User: The target is a Hfq-related RNA-binding protein from unclassified Synechococcus, and its site sets a mixed chemical problem. An exposed strand, Val12 to Asn17, offers backbone hydrogen bonds. Around it lie greasy residues (Leu7, Ala11, Ile30, Trp52), basic ones (Arg10, Lys31) and an acid, Asp15. One binder surface has to satisfy them all. Here are the two chains.

Target: MTYRFSLADRAVVTDFNTGIPSVRRLQKVIKDRETLEVKLNTGDVFVGQLRWQDPDCLCLADTEGRESLLWRSAIAFIKVRPQS

Starting binder: QRVRKLELPVSSLSEANEIAKEAIEEYSGVKNPKNVKLDEEPSEDALEELSQFSGRSKEELENYKWVTYKAGNGVGFIFAFSKKRKILFVLVKQ

Predicted starting complex, target first:
């Protein structure tokens, strides 16, 4: 008698902790349309605006609108660039 | 704050209304919630929040059918249904 039906069994579910300071900062980055410089552990660098985030991934768009999905685990650091 | 997003295939507004009641009952414990119909306009805060978690633009989301609900125990809900895409988003805020 351990099986139960719930709404979550019928849905794609994502859980997010918005109390984490890094998540809150990235929420502000999205809202304010700030530009990020993201360096991957490979040394590759991506620059663009953050469109959305989920628990594992960031979606960064360049000036031509090309989206890159960057896995949080592959990121060495993020710099928020000053806006002019 | 914890935010849970559910994304469900939903074929009609009537079905979306029923699922909204189910979600409120399941996540807040409120039985038979009243006045739960997706017939509202979204607030700017609701638009911003769902845009960030769904990856859909505010422009698209403004065309959805919406309702928000706050249970007495503090659990908050945002529901947004797209008739065109046949999808319901649910945000549960605890």

How does the starting binder approach this?

Expert: Its first strand, residues 3 to 8, pairs with the target's exposed strand through backbone hydrogen bonds. From that strand, the binder's Leu6 sits against the target's Leu7, Ala11 and Val13, while its Arg4 forms a salt bridge with the target's Asp15. Helix 1 places Glu22 near the target's Arg10, and helix 2 lies over the target's Gln27, Ile30 and Lys31. One caution applies throughout: both the structures and the binding changes are computed from models, and no experiment has tested them.

User: Start with the strand. The first candidate is L6K, which swaps the binder's greasy Leu6 for a lysine. What happens?

Expert: Computed binding goes down sharply, so the starting design stays the current lead. Leu6 rests against the target's Leu7, Ala11 and Val13, all nonpolar. With Lys6, the model no longer gives a reliable placement for the binder. A likely reason is that a charged side chain is poorly suited to such greasy surroundings.

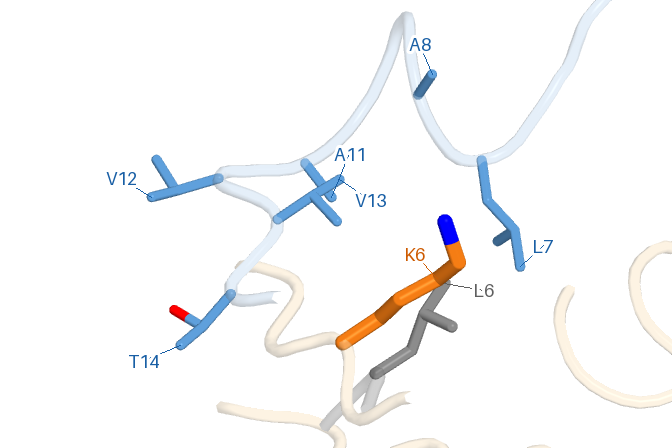
The L6K substitution, with the old side chain in gray, the new one in orange, and the target's Leu7, Ala8, Ala11, Val12, Val13 and Thr14 in blue. These views use one predicted model apiece and draw its polar contacts as dashes; the text goes by what most predictions agree on, which may be fewer bonds.

User: Next is V3T, at the start of the same strand. Valine and threonine are similar in size, but threonine carries a hydroxyl. Does that matter here?

Expert: Hardly at all: V3T leaves predicted binding about where it was, and the substitution is not carried forward. Val3 pairs with the target's Phe16 through backbone hydrogen bonding, and Thr3 does the same. Since the backbone makes that contact, the change of side chain probably has little to act on.

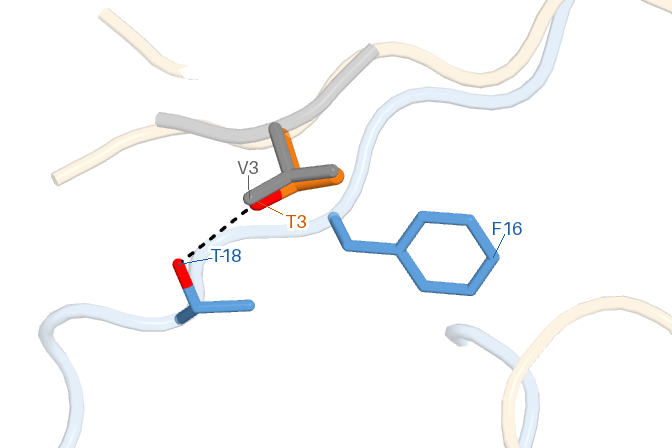
The V3T substitution beside the target's Phe16 and Thr18.

User: Now a double candidate, E7K + E48L. Glu7 is on the strand, and Glu48 is on helix 2, next to the target's Lys31. What is the effect of changing both?

Expert: The predicted effect is strongly negative, and the current lead does not change. Before the change, Glu7 pairs with the target's Val12 through its backbone, and Glu48 lies against Lys31. Afterwards neither contact can be read, because the model finds no dependable pose. Removing two acids from a binder that faces several basic residues may contribute, but the pair cannot show which substitution does the harm.

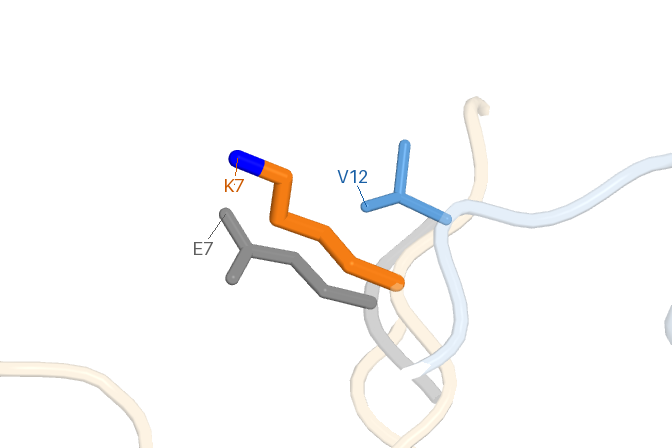
The E7K substitution beside the target's Val12.

User: The next candidate is L8W + I19S. It enlarges Leu8 at the end of the strand and replaces the greasy Ile19 on helix 1 with a small polar serine. How does it fare?

Expert: L8W + I19S is predicted to diminish binding greatly, so it is set aside. In the lead, Leu8 touches the target's Arg10 and Ala11, and Ile19 touches its Leu7. The candidate has no trustworthy pose of its own. Tryptophan may be too bulky for position 8, or serine too polar for position 19; the two are not tested apart.

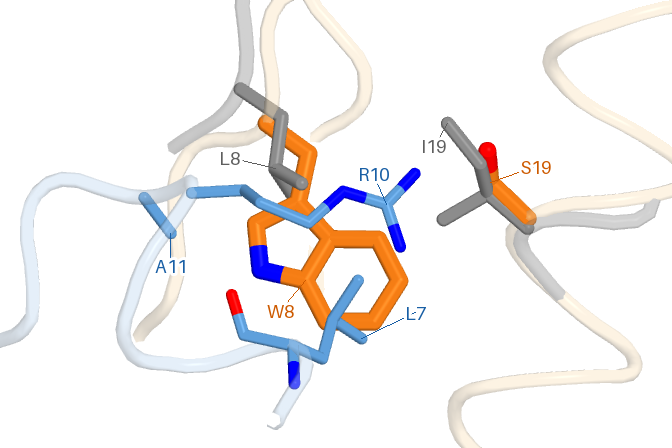
The L8W and I19S substitutions laid onto the earlier design's pose, with the target's Leu7, Arg10 and Ala11.

User: Let's move to the loop after helix 2. Gly55 has no side chain and makes only slight contact with the target's Trp52. What does G55Y do?

Expert: G55Y is predicted to boost binding, and it becomes the current lead. Tyr55 now rests on the target's Trp52, a contact that glycine could scarcely make. Val3 also gains contact with the target's Thr18, while Gln1 loses one of its backbone hydrogen bonds to that residue. The likeliest benefit is that an aromatic ring covers an exposed aromatic neighbor.

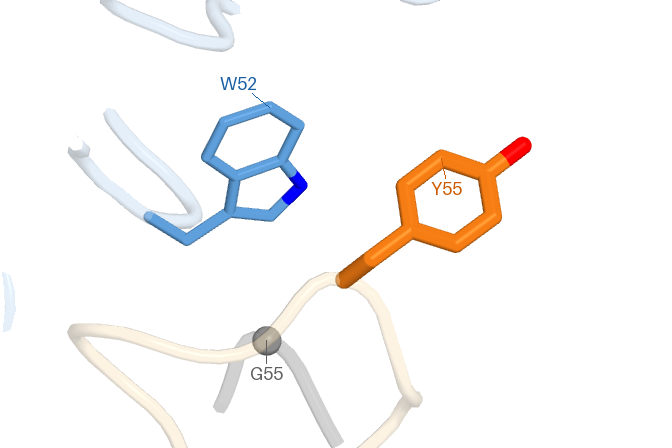
The G55Y substitution beside the target's Trp52.

User: With Tyr55 in place, the next candidate is Q52E on helix 2. It trades a neutral amide for an acid of nearly the same size. Is the charge tolerated?

Expert: Not well: computed binding goes down, and the lead with Tyr55 stands. Gln52 hydrogen-bonds to the target's Gln27, lies against Gln27 and Ile30, and pairs with Gln53 through its backbone. Glu52 keeps both hydrogen bonds and the Ile30 contact but loses its packing against Gln27. Nearby, the binder's Glu48 lets go of the target's Lys31. Adding a charge among largely uncharged neighbors is a plausible cause.

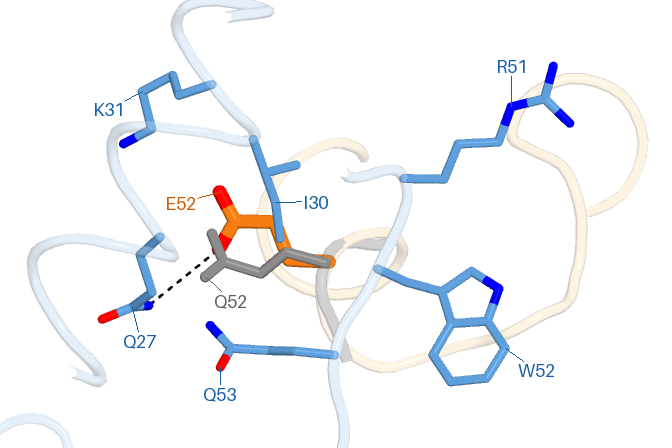
The Q52E substitution beside the target's Gln27, Ile30, Lys31, Arg51, Trp52 and Gln53.

User: Then there is E26N + E48W. The first shortens an acid on helix 1 into a neutral amide, and the second puts a large aromatic where helix 2 meets Lys31. What does the pair do?

Expert: Computed binding goes up, and both substitutions join the current lead. On helix 1, Asn26 gives up the hydrogen bonds that Glu26 made to the target's Ser6 and to the backbone of Leu7. On helix 2, Glu48 touched only Lys31, whereas Trp48 spreads over Gln27, Ile30 and Lys31. That broader nonpolar surface is the more likely source of the gain, though the two changes are never separated.

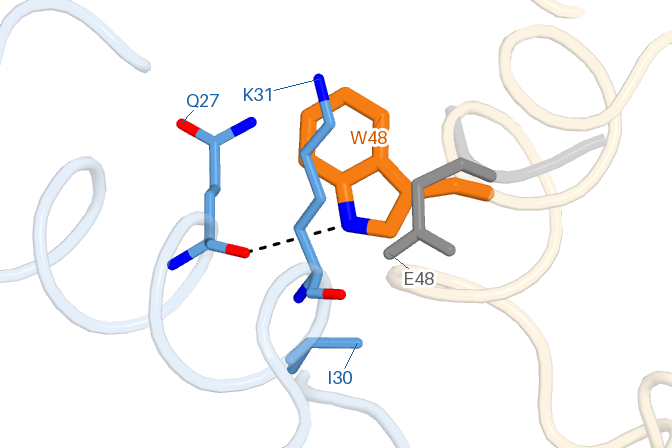
The E48W substitution beside the target's Gln27, Ile30 and Lys31.

User: Back to the strand with R4Q + S54A. Arg4 forms the salt bridge to the target's Asp15, while Ser54 sits in the loop with little contact to Trp52. Can the binder do without that arginine?

Expert: The predicted effect is negative, and large, so Arg4 and Ser54 both stay. Arg4 lies against the target's Val13 and Asp15 as well as pairing with the acid. The candidate yields no reliable pose, so its new contacts are unknown. Glutamine has no positive charge to offer Asp15, which may explain much of the loss, although S54A changes at the same time.

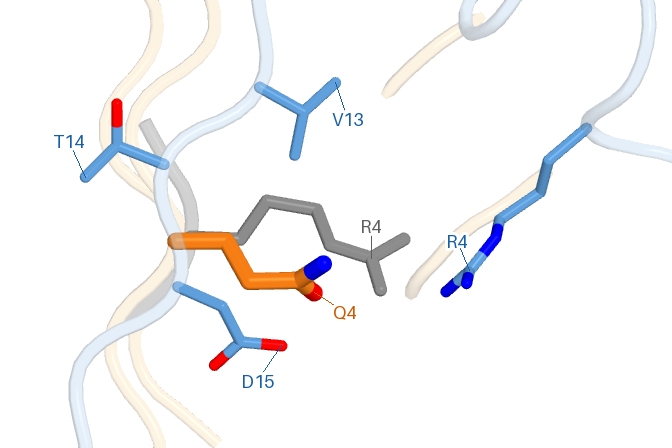
The R4Q substitution beside the target's Arg4, Val13, Thr14 and Asp15.

User: What about L8F + Y55G? It tries a different aromatic at position 8 and returns position 55 to glycine.

Expert: L8F + Y55G is predicted to diminish binding by a wide margin, and the lead is unchanged. Phe8 actually touches more than Leu8 did, adding the target's Leu7 to Arg10 and Ala11. Gly55, however, has almost no contact with Trp52, and the binder's Phe53 pulls away from Gln27 and Gln53. Losing the ring over Trp52 could account for the drop, but this pair alone cannot establish that.

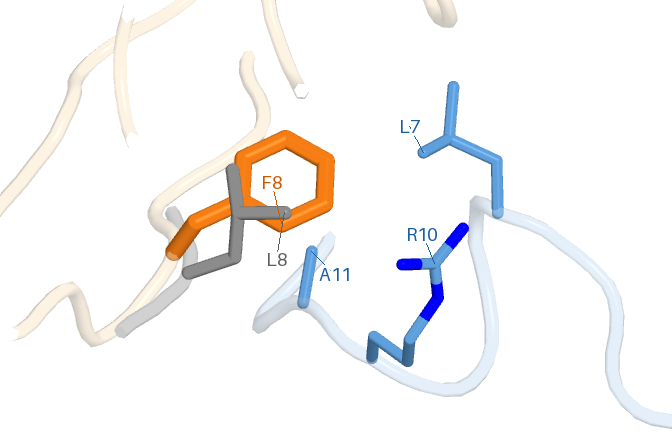
The L8F substitution beside the target's Leu7, Arg10 and Ala11.

User: So take Y55G by itself, with Leu8 left alone. What does that show?

Expert: Computed binding again falls steeply, so the lead keeps Tyr55. The contact with the target's Trp52 all but disappears, Val3 leaves Thr18, and Phe53 once more loses Gln27 and Gln53. Removing the side chain at position 55 is therefore enough to cause a large predicted loss, probably because Trp52 is left uncovered. Whether L8F helps or hurts remains open.

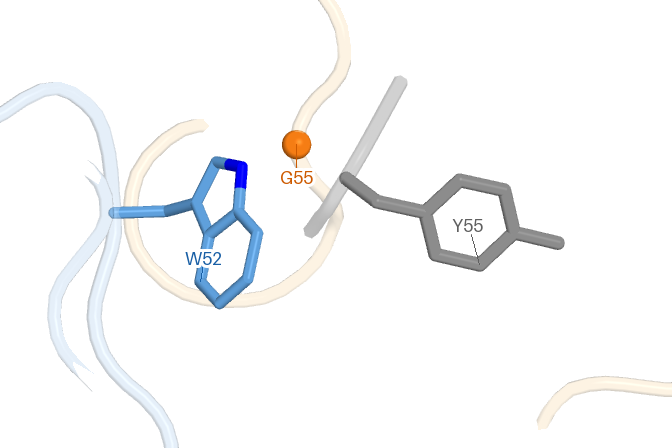
The Y55G substitution beside the target's Trp52.

User: Position 6 comes up again in L6F + D45E. Phenylalanine is greasy, like leucine, but larger. Asp45, on helix 2, has no steady contact with the target, and glutamate only lengthens it. Does the site accept this?

Expert: It does not appear to: the predicted effect is strongly negative, and the lead is kept. Leu6 sits among the target's Leu7, Ala11 and Val13, and with Phe6 the model loses its dependable pose. The ring may simply be too large for that space. D45E looks the milder change, but it was not tested alone, so some doubt remains.

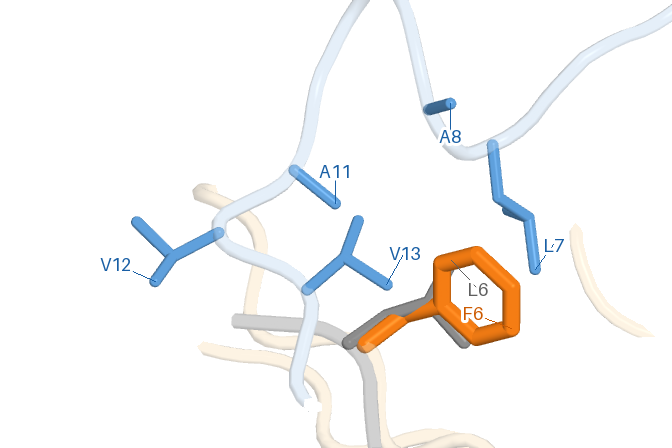
The L6F substitution beside the target's Leu7, Ala8, Ala11, Val12 and Val13.

User: Now Q1L + A23L, which adds greasy bulk at the first residue and on helix 1. Gln1 pairs with the target's Thr18, and Ala23 lies near its Leu7. Is the extra bulk useful?

Expert: No, computed binding goes down, though less steeply than in the previous candidate. Leu1 keeps the backbone pairing with Thr18 and even adds a second backbone hydrogen bond there. Leu23 has no steady contact with the target, and the binder's Arg4 loses its packing against Asp15. These contacts do not clearly explain the drop, and the two substitutions cannot be told apart.

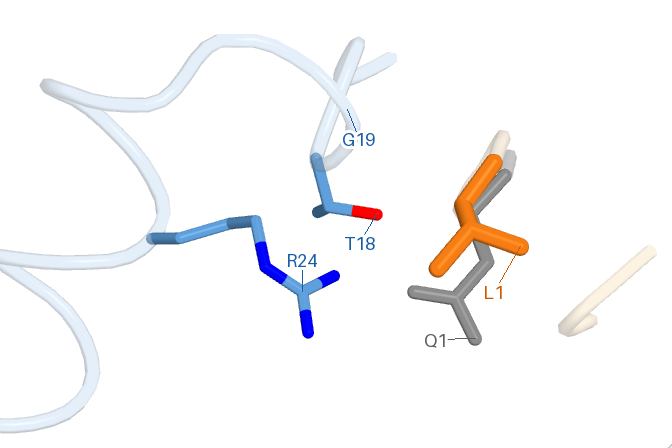
The Q1L substitution beside the target's Thr18, Gly19 and Arg24.

User: The next candidate, S51Y + Y55I, changes helix 2 and the loop together. Ser51 makes only slight contact with the target's Arg51 and Trp52, and Tyr55 covers Trp52. What comes of giving position 51 the ring and position 55 a branched aliphatic?

Expert: S51Y + Y55I is predicted to boost binding, and it becomes the current lead. Tyr51 now lies against the target's Ile30, while Ile55 maintains the contact with Trp52. The binder's Asp45 also gains a salt bridge with Lys31. Extra nonpolar cover is a reasonable explanation, but the credit belongs to the pair. It also suggests that position 55 needs a sizable greasy side chain, not necessarily an aromatic one.

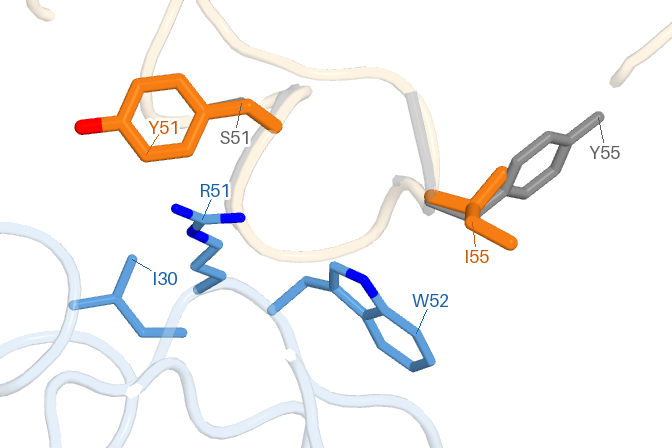
The S51Y and Y55I substitutions beside the target's Ile30, Arg51 and Trp52.

User: R4N + A23K tests Arg4 again, this time with a short neutral amide, and puts a lysine on helix 1. Can a hydrogen bond stand in for the salt bridge?

Expert: Apparently not, since computed binding drops heavily and the lead stays put. Asn4 does hydrogen-bond to the target's Asp15, but the salt bridge and the contact with Val13 are gone. Leu6 also loses the target's Leu7 and Ala11. Lys23 finds no steady partner, while Glu22 gains a salt bridge with the target's Arg4. Asparagine's lack of charge is a likely weakness, with A23K as a possible contributor.

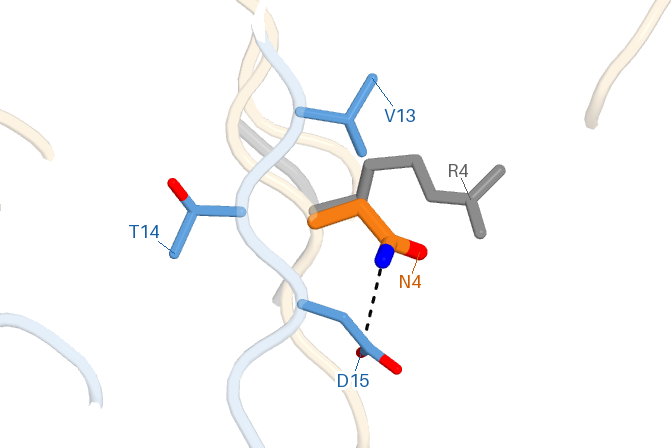
The R4N substitution beside the target's Val13, Thr14 and Asp15.

User: Consider W48E + F53Y. One returns position 48 to its original acid, and the other adds a hydroxyl to the ring of Phe53, which touches the target's Phe16, Gln27 and Gln53. What is the result?

Expert: The predicted effect is negative and large, so Trp48 and Phe53 remain. Glu48 has only faint contact with Lys31 and Arg33, where Trp48 covered Gln27, Ile30 and Lys31. Tyr53 stays on Phe16 and hydrogen-bonds to Gln27, but loses its contact with Gln53. Tyr51 leaves Ile30, and Asp45 loses Lys31. The lost tryptophan surface probably matters, but F53Y is not isolated.

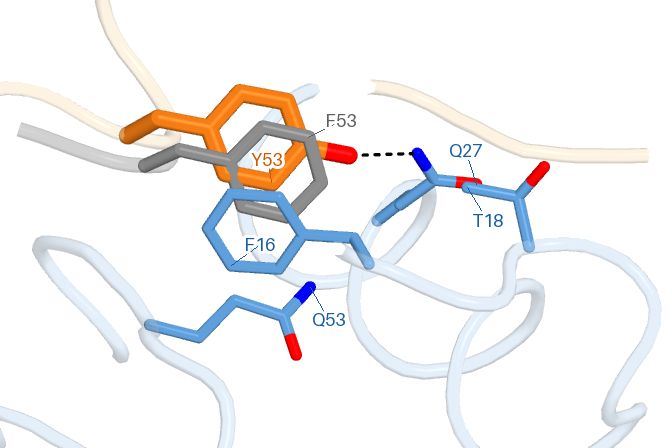
The F53Y substitution beside the target's Phe16, Thr18, Gln27 and Gln53.

User: Q52E can also be tried on this newer lead, with Trp48, Tyr51 and Ile55 around it. Does the new setting change the answer?

Expert: Q52E is still predicted to diminish binding, this time severely, and Gln52 is retained. In the lead, Gln52 keeps its hydrogen bond to the target's Gln27, its packing on Gln27 and Ile30, and its backbone pairing with Gln53. The candidate has no reliable pose, so the model cannot show which of these fails first. In both settings, a neutral amide seems to suit this spot better than an acid.

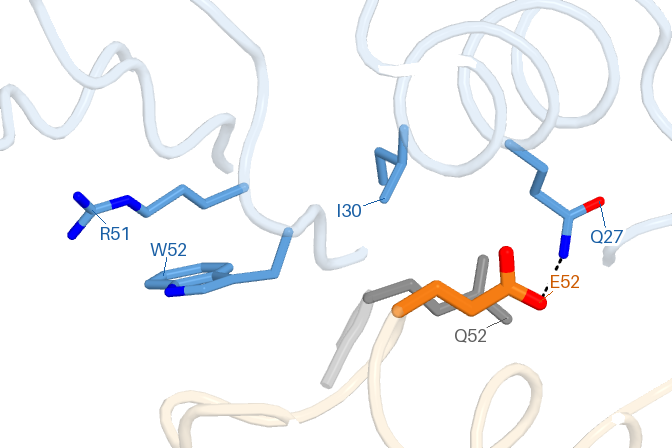
The Q52E substitution on the newer lead, beside the target's Ile30, Gln27, Arg51 and Trp52.

User: Where does that leave the design?

Expert: The overall best is the lead set by S51Y + Y55I. It differs from the starting binder at four positions, with Asn26, Trp48, Tyr51 and Ile55, and its computed binding is far better than the start's.

Final binder: QRVRKLELPVSSLSEANEIAKEAIENYSGVKNPKNVKLDEEPSEDALWELYQFSIRSKEELENYKWVTYKAGNGVGFIFAFSKKRKILFVLVKQ

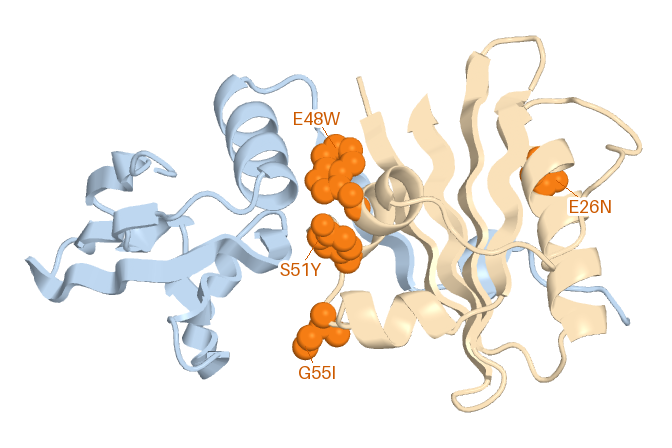
The whole final complex, with the target in pale blue, the binder in pale orange, and the side chains that differ from the start as orange spheres.

User: What, then, does this target want from a binder?

Expert: The predictions favor a strand that pairs with the target's Val12 to Thr18 through its backbone, with the right side chains at a few positions. Position 6 favors leucine: lysine fares badly, and so does phenylalanine, though only alongside D45E. Position 4 favors arginine, whose positive charge meets Asp15; both neutral amides do poorly, each with a partner substitution. Position 3 is more forgiving, as valine and threonine come out alike.

On helix 2, position 52 favors neutral glutamine over glutamate, the clearest lesson there because Q52E is tested alone twice. Position 48 appears to favor tryptophan over an acid, and position 51 may favor tyrosine against Ile30, but those gains and losses come from paired changes. In the loop, position 55 needs a large greasy side chain over Trp52. Tyrosine and isoleucine both serve, while glycine alone brings a large predicted loss.

What to avoid, then, is charge in the greasy pocket around Leu6, loss of the positive charge facing Asp15, an acid at position 52, and a bare loop beside Trp52. Position 8 is less settled, since its larger aromatics appear only in poor pairs; leucine is the safer choice.